Designing a nanobody against a fission yeast kinase

Our target is the putative uridine kinase C227.14 from Schizosaccharomyces pombe. Here is its sequence: MALQVDAPDVSSYDELYNRAVELLKHQQRVLIGLAGGPGSGKSTLCAILAKAWNERFGSEIVKIIPMDGFHYSLEELDRFDNPEKARALRGAEWTFDADLFYSLVRLMKKITDRELYAPSFDHAIGDPVVDDICVEPKNRILIFEGNYLLLNKPPWSDACKLYDIKAYLPVEHSVARARVAHRHLVSGLCATEEEAIERTDRNDMINLTFVEKNMVTPDIVLQQLRLKTVKTSSL

The site spans a helical surface rich in leucine, a short strand, and neighboring loops bearing charged side chains. We approach it with this nanobody of 118 residues: QWQLVESGGGLVQAGGSLRLSCTASGFTFSRYYMGWYRQTAGNEREWVAFITWGGKTTYADSVKGRFTISRDNAKNTVYLQMNSLKPEDTAVYYCAKLRYETGSFDYWGQGTPVTVSS

This is the structural model for those sequences.
Amino acid sequence: MALQVDAPDVSSYDELYNRAVELLKHQQRVLIGLAGGPGSGKSTLCAILAKAWNERFGSEIVKIIPMDGFHYSLEELDRFDNPEKARALRGAEWTFDADLFYSLVRLMKKITDRELYAPSFDHAIGDPVVDDICVEPKNRILIFEGNYLLLNKPPWSDACKLYDIKAYLPVEHSVARARVAHRHLVSGLCATEEEAIERTDRNDMINLTFVEKNMVTPDIVLQQLRLKTVKTSSL
Amino acid sequence: QWQLVESGGGLVQAGGSLRLSCTASGFTFSRYYMGWYRQTAGNEREWVAFITWGGKTTYADSVKGRFTISRDNAKNTVYLQMNSLKPEDTAVYYCAKLRYETGSFDYWGQGTPVTVSS
């Protein structure tokens, strides 16, 4: 008797995969800029796609580079004119080092024959970790993912000229709001549901709206990840 | 204006060691990837070693295990420690800064010549 379980339905993203693989016939490296606002689920989606595409291809062809690693550090935010505001509004576009991000996108497009490194973000430390992500020549598909990747504002908009594929993961505002407020509660950032919702509205939803109003046109608009029932072997 | 000044080259017997230095000025040194390149007569410059902001290192196969790149961000200096030198390592050695606009390492200054005798 086979077991039935719910599994991610990655077939909805076959167009994105096929476009990336077609480009690999003509170039060593393909850059995907995958944007989505707070609460869109973009990080989870990218992790699932990378696993599925690496298995399908038979090697670690996909590497994910989250924008989170490009946060200004807390030490750097403390040097802003209003450090308390900068810390309170961390996650807003201006709290990221966009020039460093653009520089790294350029670097990874140009240098494909040696190891390069990108920063990550360590949630336990609450700060970036330099050189934590290794990009190797075998990583021929790079997925950059973050809130502001498609923002129509330099240098984010300059980076858009370097992505081979611009992808956007939209989210309904009510869904985003609920997801982000829940995250604020479970993380302990907020003590009550009412406080979590107010903080979400005051910060995260403003950032989501900012992205939506100031975005370049994506090449592909992605669907939210869905589950499908599959059968597994009983072992 | 910015500049890179290489030093520490010279004549050394095979099997010997040298330490090259490159002192930077005029830019925020700690925010740049740095590298060493070398050039032999009649050939294009070849990459030797590379170091990131945080100190991760990468080497050309021909020097791996013998050369060590390091940096001192407080002194705006990058080093190349060259051990077990071979006659094939004879070259002019150049310090380089990554130019983010092009994704290329730039070569600056006159370089420092290294001669390894048999």

Every structure here is predicted, and every effect on binding is computed from those models rather than measured. Numbering runs sequentially along each chain, with no antibody scheme. The edits fall in the binding loops, CDR1, CDR2 and CDR3, and each candidate is compared with the working design, the best so far. Initially that is the starting nanobody, which cannot be placed reliably on the target.

The first candidate has isoleucine in place of Leu98 and leucine in place of Phe105, both in CDR3. It is an equally poor predicted binder. One edit moves a branch nearer the backbone and the other removes an aromatic ring, but the nanobody's placement stays uncertain.

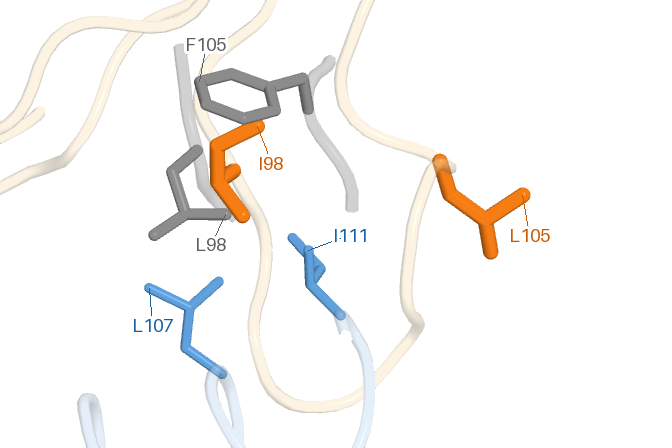
Isoleucine in place of Leu98 and leucine in place of Phe105, with old side chains gray, new ones orange, and target Leu107 and Ile111 blue. Dashes in these pictures mark polar contacts in a single prediction; only those that persist from model to model count as bonds in the text.

Next, leucine in place of Tyr33, in CDR1, accompanies isoleucine in place of Leu98. Predicted binding is just as poor. Position 33 gives up its ring and hydroxyl, with no dependable contacts to compare.

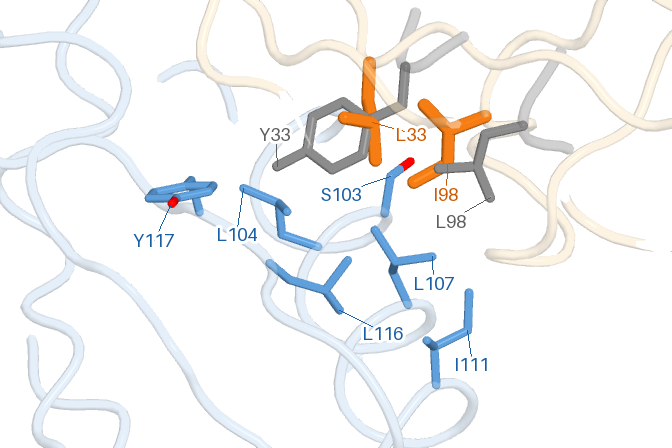
Leucine in place of Tyr33 and isoleucine in place of Leu98, near target Leu104, Leu107 and Tyr117.

Now we pair isoleucine in place of Leu98 with glycine in place of Ser104. The modelled interface is no better. Glycine can make CDR3 more flexible, but no settled arrangement emerges.

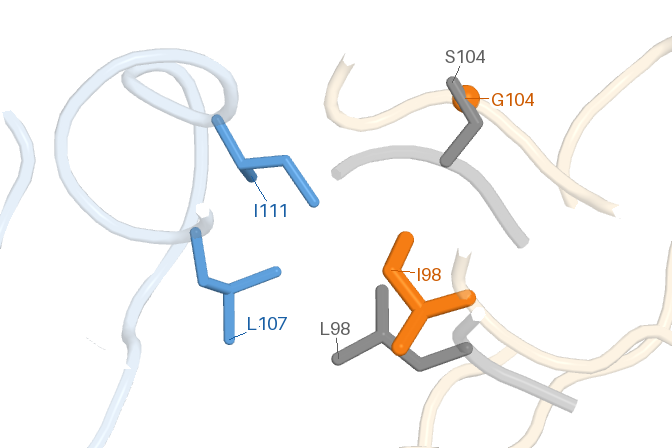
Isoleucine in place of Leu98 and glycine in place of Ser104, with target Leu107 and Ile111.

Staying in CDR3, we try threonine in place of Tyr100 and aspartate in place of Thr102. Again there is no predicted gain or loss. The loop sheds a ring and takes on a negative charge, the pose remains unresolved, and we keep the starting sequence.

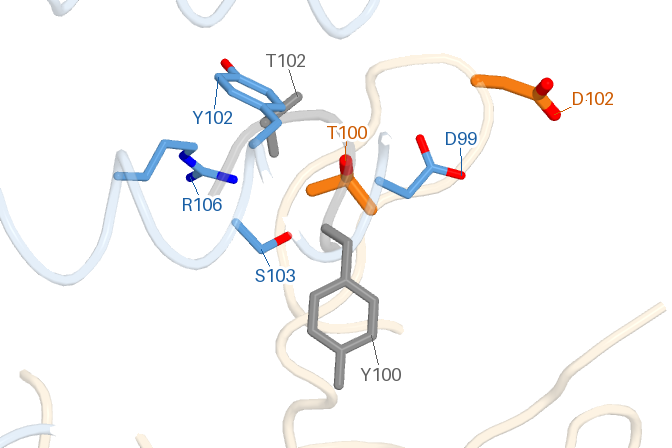
Threonine in place of Tyr100 and aspartate in place of Thr102, near target Ser103 and Arg106, with the old binder laid onto the new pose.

The next candidate has tryptophan in place of Phe50, in CDR2, and isoleucine in place of Leu98. It is a better predicted binder and becomes the working design. Tryptophan offers a broader ring, but the placement is still too uncertain for contacts to explain the gain.

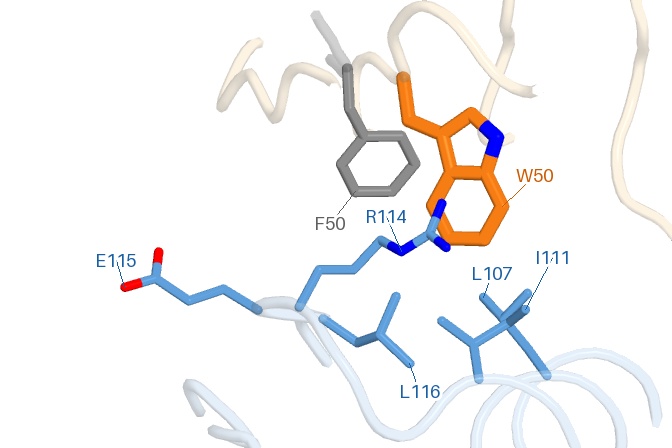
Tryptophan in place of Phe50, near target Ile111, Arg114 and Leu116.

From there we put phenylalanine in place of Trp50 and tyrosine in place of Gly103, in CDR3. The modelled interface deteriorates. Tyrosine adds bulk and restricts the backbone, though without a reliable pose we cannot assign the loss to either edit.

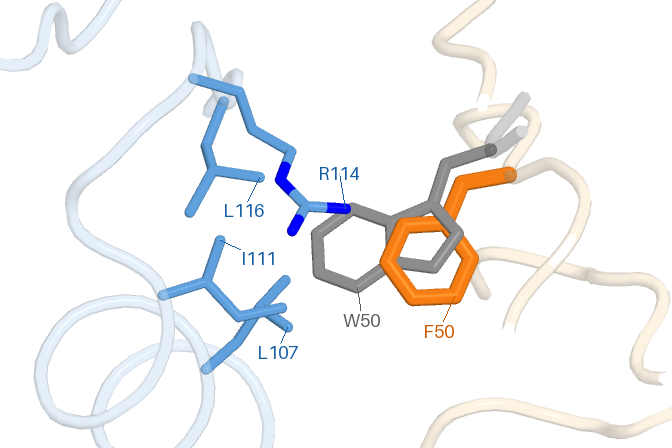
Phenylalanine in place of Trp50, near target Leu107, Ile111 and Arg114.

Consider instead lysine in place of Arg31, in CDR1, with phenylalanine in place of Trp50. Predicted binding is about the same, so the working design stands. Position 31 keeps its positive charge, and the contacts remain unreadable.

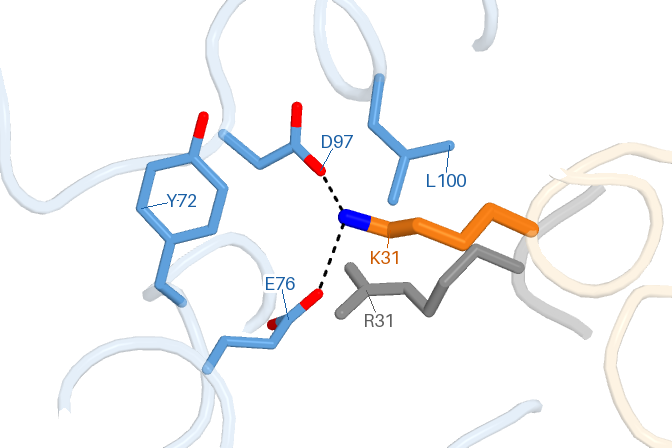
Lysine in place of Arg31, near target Glu76, Asp97 and Leu100.

Now both edits fall in CDR2: phenylalanine in place of Trp50 and leucine in place of Trp53. This candidate is predicted to bind more tightly, and we carry it forward. A definite pose appears, with Phe50 resting against target Arg114 and Leu53 only grazing target Leu100, Val130 and Asp131. Smaller side chains may help the loop settle in this sequence, but the two edits arrive together.

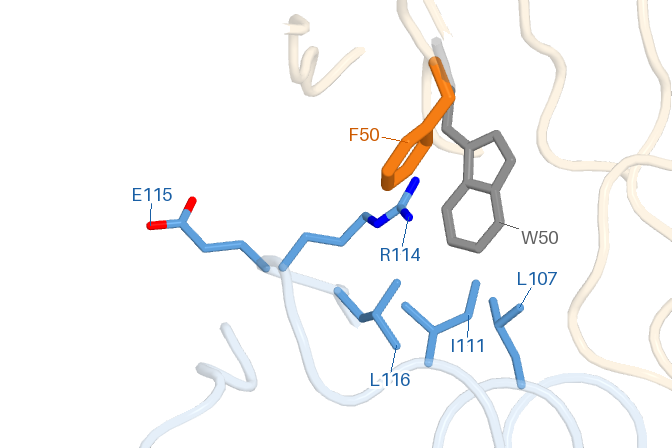
Phenylalanine in place of Trp50, near target Arg114, Glu115 and Leu116.

We next take tryptophan in place of Leu53 and serine in place of Gly103. The predicted loss is large. Leu53 had its light contacts, and Gly103 brushed target Leu107, Lys110 and Ile111; now the whole placement is uncertain. Position 103 may have little room for a side chain, although serine is not tested alone.

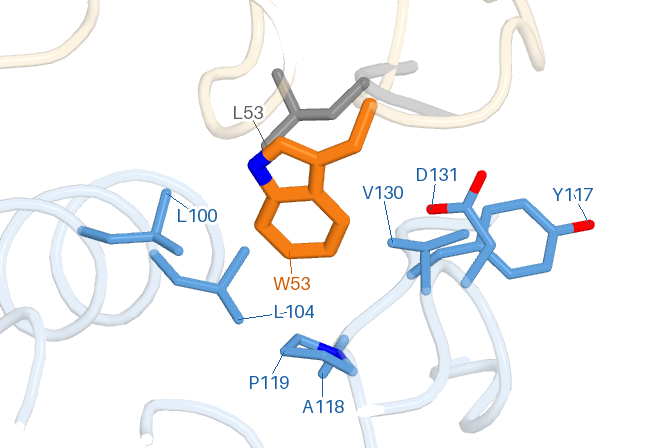
Tryptophan in place of Leu53, near target Leu100, Leu104 and Pro119.

Tryptophan in place of Leu53 comes again, with glutamate in place of Arg99, in CDR3. The modelled interface improves slightly, and both edits enter the working design. Where leucine skimmed the surface, Trp53 lies against target Phe70, Leu100 and Leu104, a hydrophobic patch suited to a broad ring. Binder Arg31 also gains packing with target Leu100, while binder Thr52 loses its packing with target Tyr117. Neither residue at binder position 99 holds a lasting contact, so any contribution there is probably indirect.

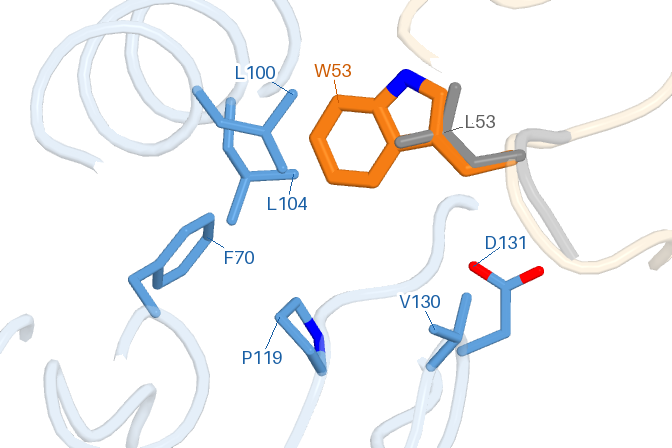
Tryptophan in place of Leu53, near target Phe70, Leu100 and Leu104.

With tryptophan in place of Tyr33 and arginine in place of Glu99, the next candidate is predicted to bind far more weakly. Tyr33 lay against target Leu107 and hydrogen bonded to the backbone of target Tyr117; afterwards no reliable pose remains. Tryptophan is bulkier and lacks the hydroxyl, which could spoil that fit, but the arginine may share the blame.

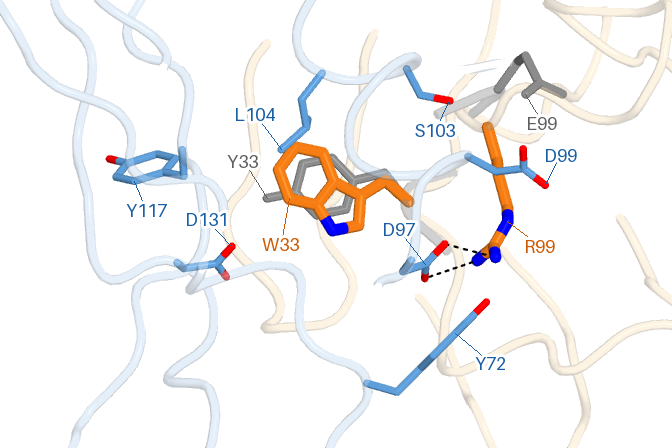
Tryptophan in place of Tyr33 and arginine in place of Glu99, with target Ser103, Leu104 and Tyr117, and the old binder laid onto the new pose.

Here is a single edit, serine in place of Glu99. Predicted binding is essentially unchanged, and we keep glutamate. Neither side chain engages the target steadily, which suggests that a negative charge is unnecessary here.

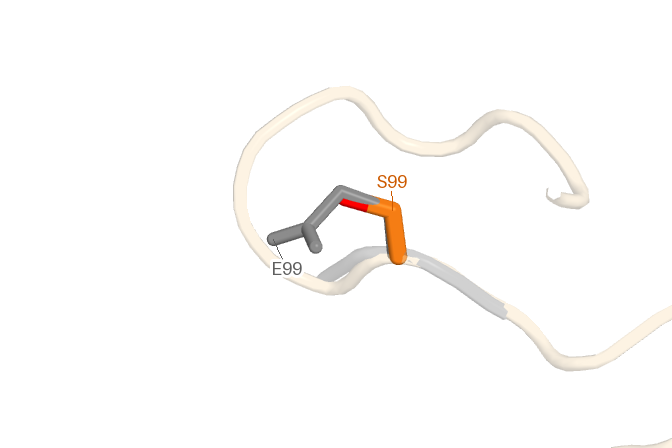
Serine in place of Glu99, with no target residue close enough to draw.

Next come arginine in place of Lys56, in CDR2, and arginine in place of Glu99. The result is a much poorer predicted binder. Lys56 lay along target Tyr117 and Asp131, a natural setting for a carbon chain with a positive tip. Arginine preserves that charge, yet the pose becomes uncertain. Its wider tip may fit badly, or the edit at position 99 may be responsible.

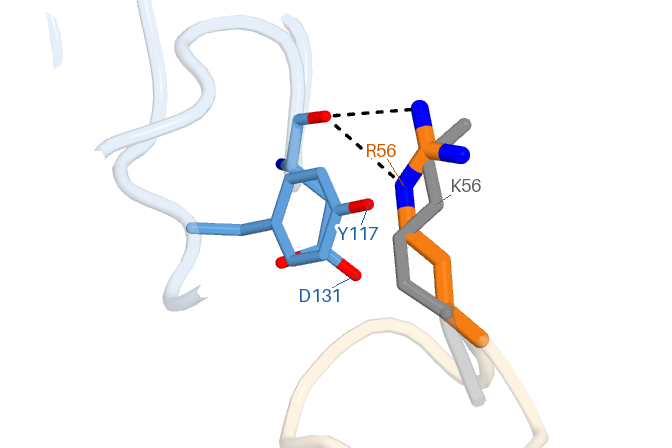
Arginine in place of Lys56, beside target Tyr117 and Asp131.

Threonine in place of Lys56, also with arginine in place of Glu99, gives a predicted loss. Thr56 keeps both of lysine's packing partners and adds a hydrogen bond to target Asp131. Elsewhere, however, binder Arg31 loses its packing with target Leu100, as does Trp53 with target Phe70. Those losses may outweigh the new bond, whichever edit causes them.

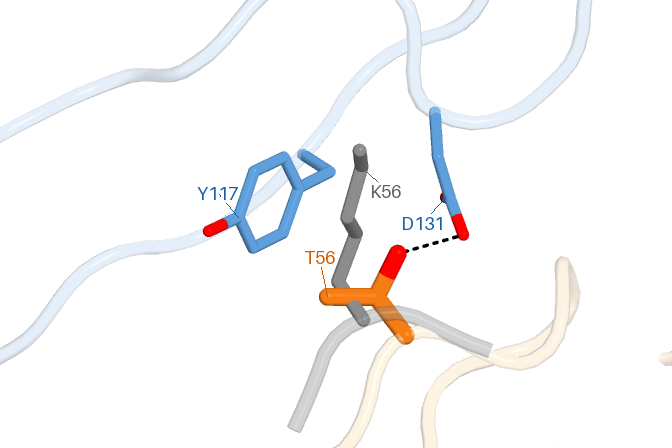
Threonine in place of Lys56, beside target Tyr117 and Asp131.

We turn to arginine in place of Ser30, in CDR1, with arginine in place of Glu99. This candidate is predicted to bind more weakly. Neither original residue had a persistent contact, so lost local interactions do not explain why the placement becomes unreliable.

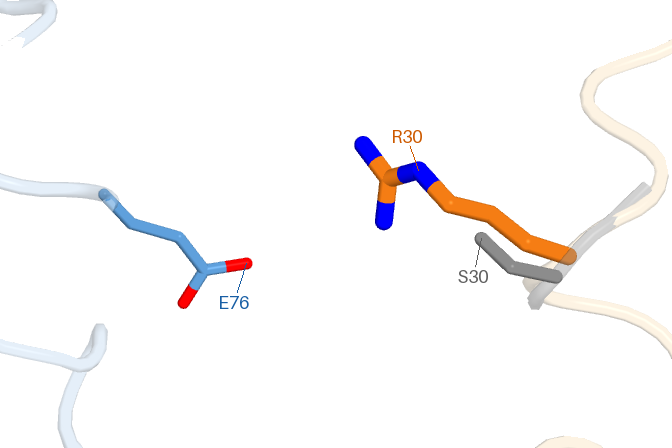
Arginine in place of Ser30, near target Glu76.

The best design overall is therefore the one that paired the restored Trp53 with Glu99: QWQLVESGGGLVQAGGSLRLSCTASGFTFSRYYMGWYRQTAGNEREWVAFITWGGKTTYADSVKGRFTISRDNAKNTVYLQMNSLKPEDTAVYYCAKIEYETGSFDYWGQGTPVTVSS

It differs from the start only by isoleucine in place of Leu98 and glutamate in place of Arg99. It is a far better predicted binder, though its modelled interface is still weak.

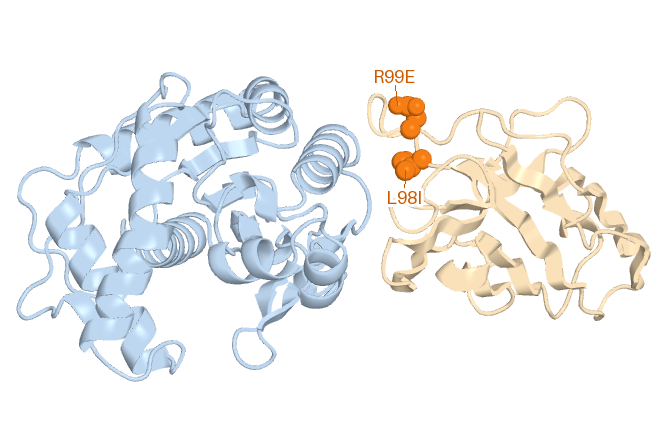
The final complex, with the target pale blue, the binder pale orange, and the changed side chains, Ile98 and Glu99, as orange spheres.

So what does this target want? The predictions favor hydrophobic and aromatic side chains over its helical surface: binder Trp53 on target Phe70, Leu100 and Leu104, and binder Tyr33, Ile98 and Tyr100 around target Leu107. Tyr33 also hydrogen bonds to the target's backbone, while binder Phe50 and Lys56 rest against target Arg114 and Tyr117, respectively.

Around that center, they favor polar partners. Binder Arg31 forms a salt bridge with target Asp97, and binder Glu101 another with target Arg106. Target Asp131 takes hydrogen bonds from binder Thr52 and the backbones of Gly54 and Gly55.

At binder position 99, glutamate and serine serve about equally, whereas every candidate restoring arginine shows a predicted loss. The predictions also lean against enlarging Gly103, tryptophan at 33, arginine at 30, and arginine or threonine at 56. Each of these cautions rests on paired edits, so each remains an inference.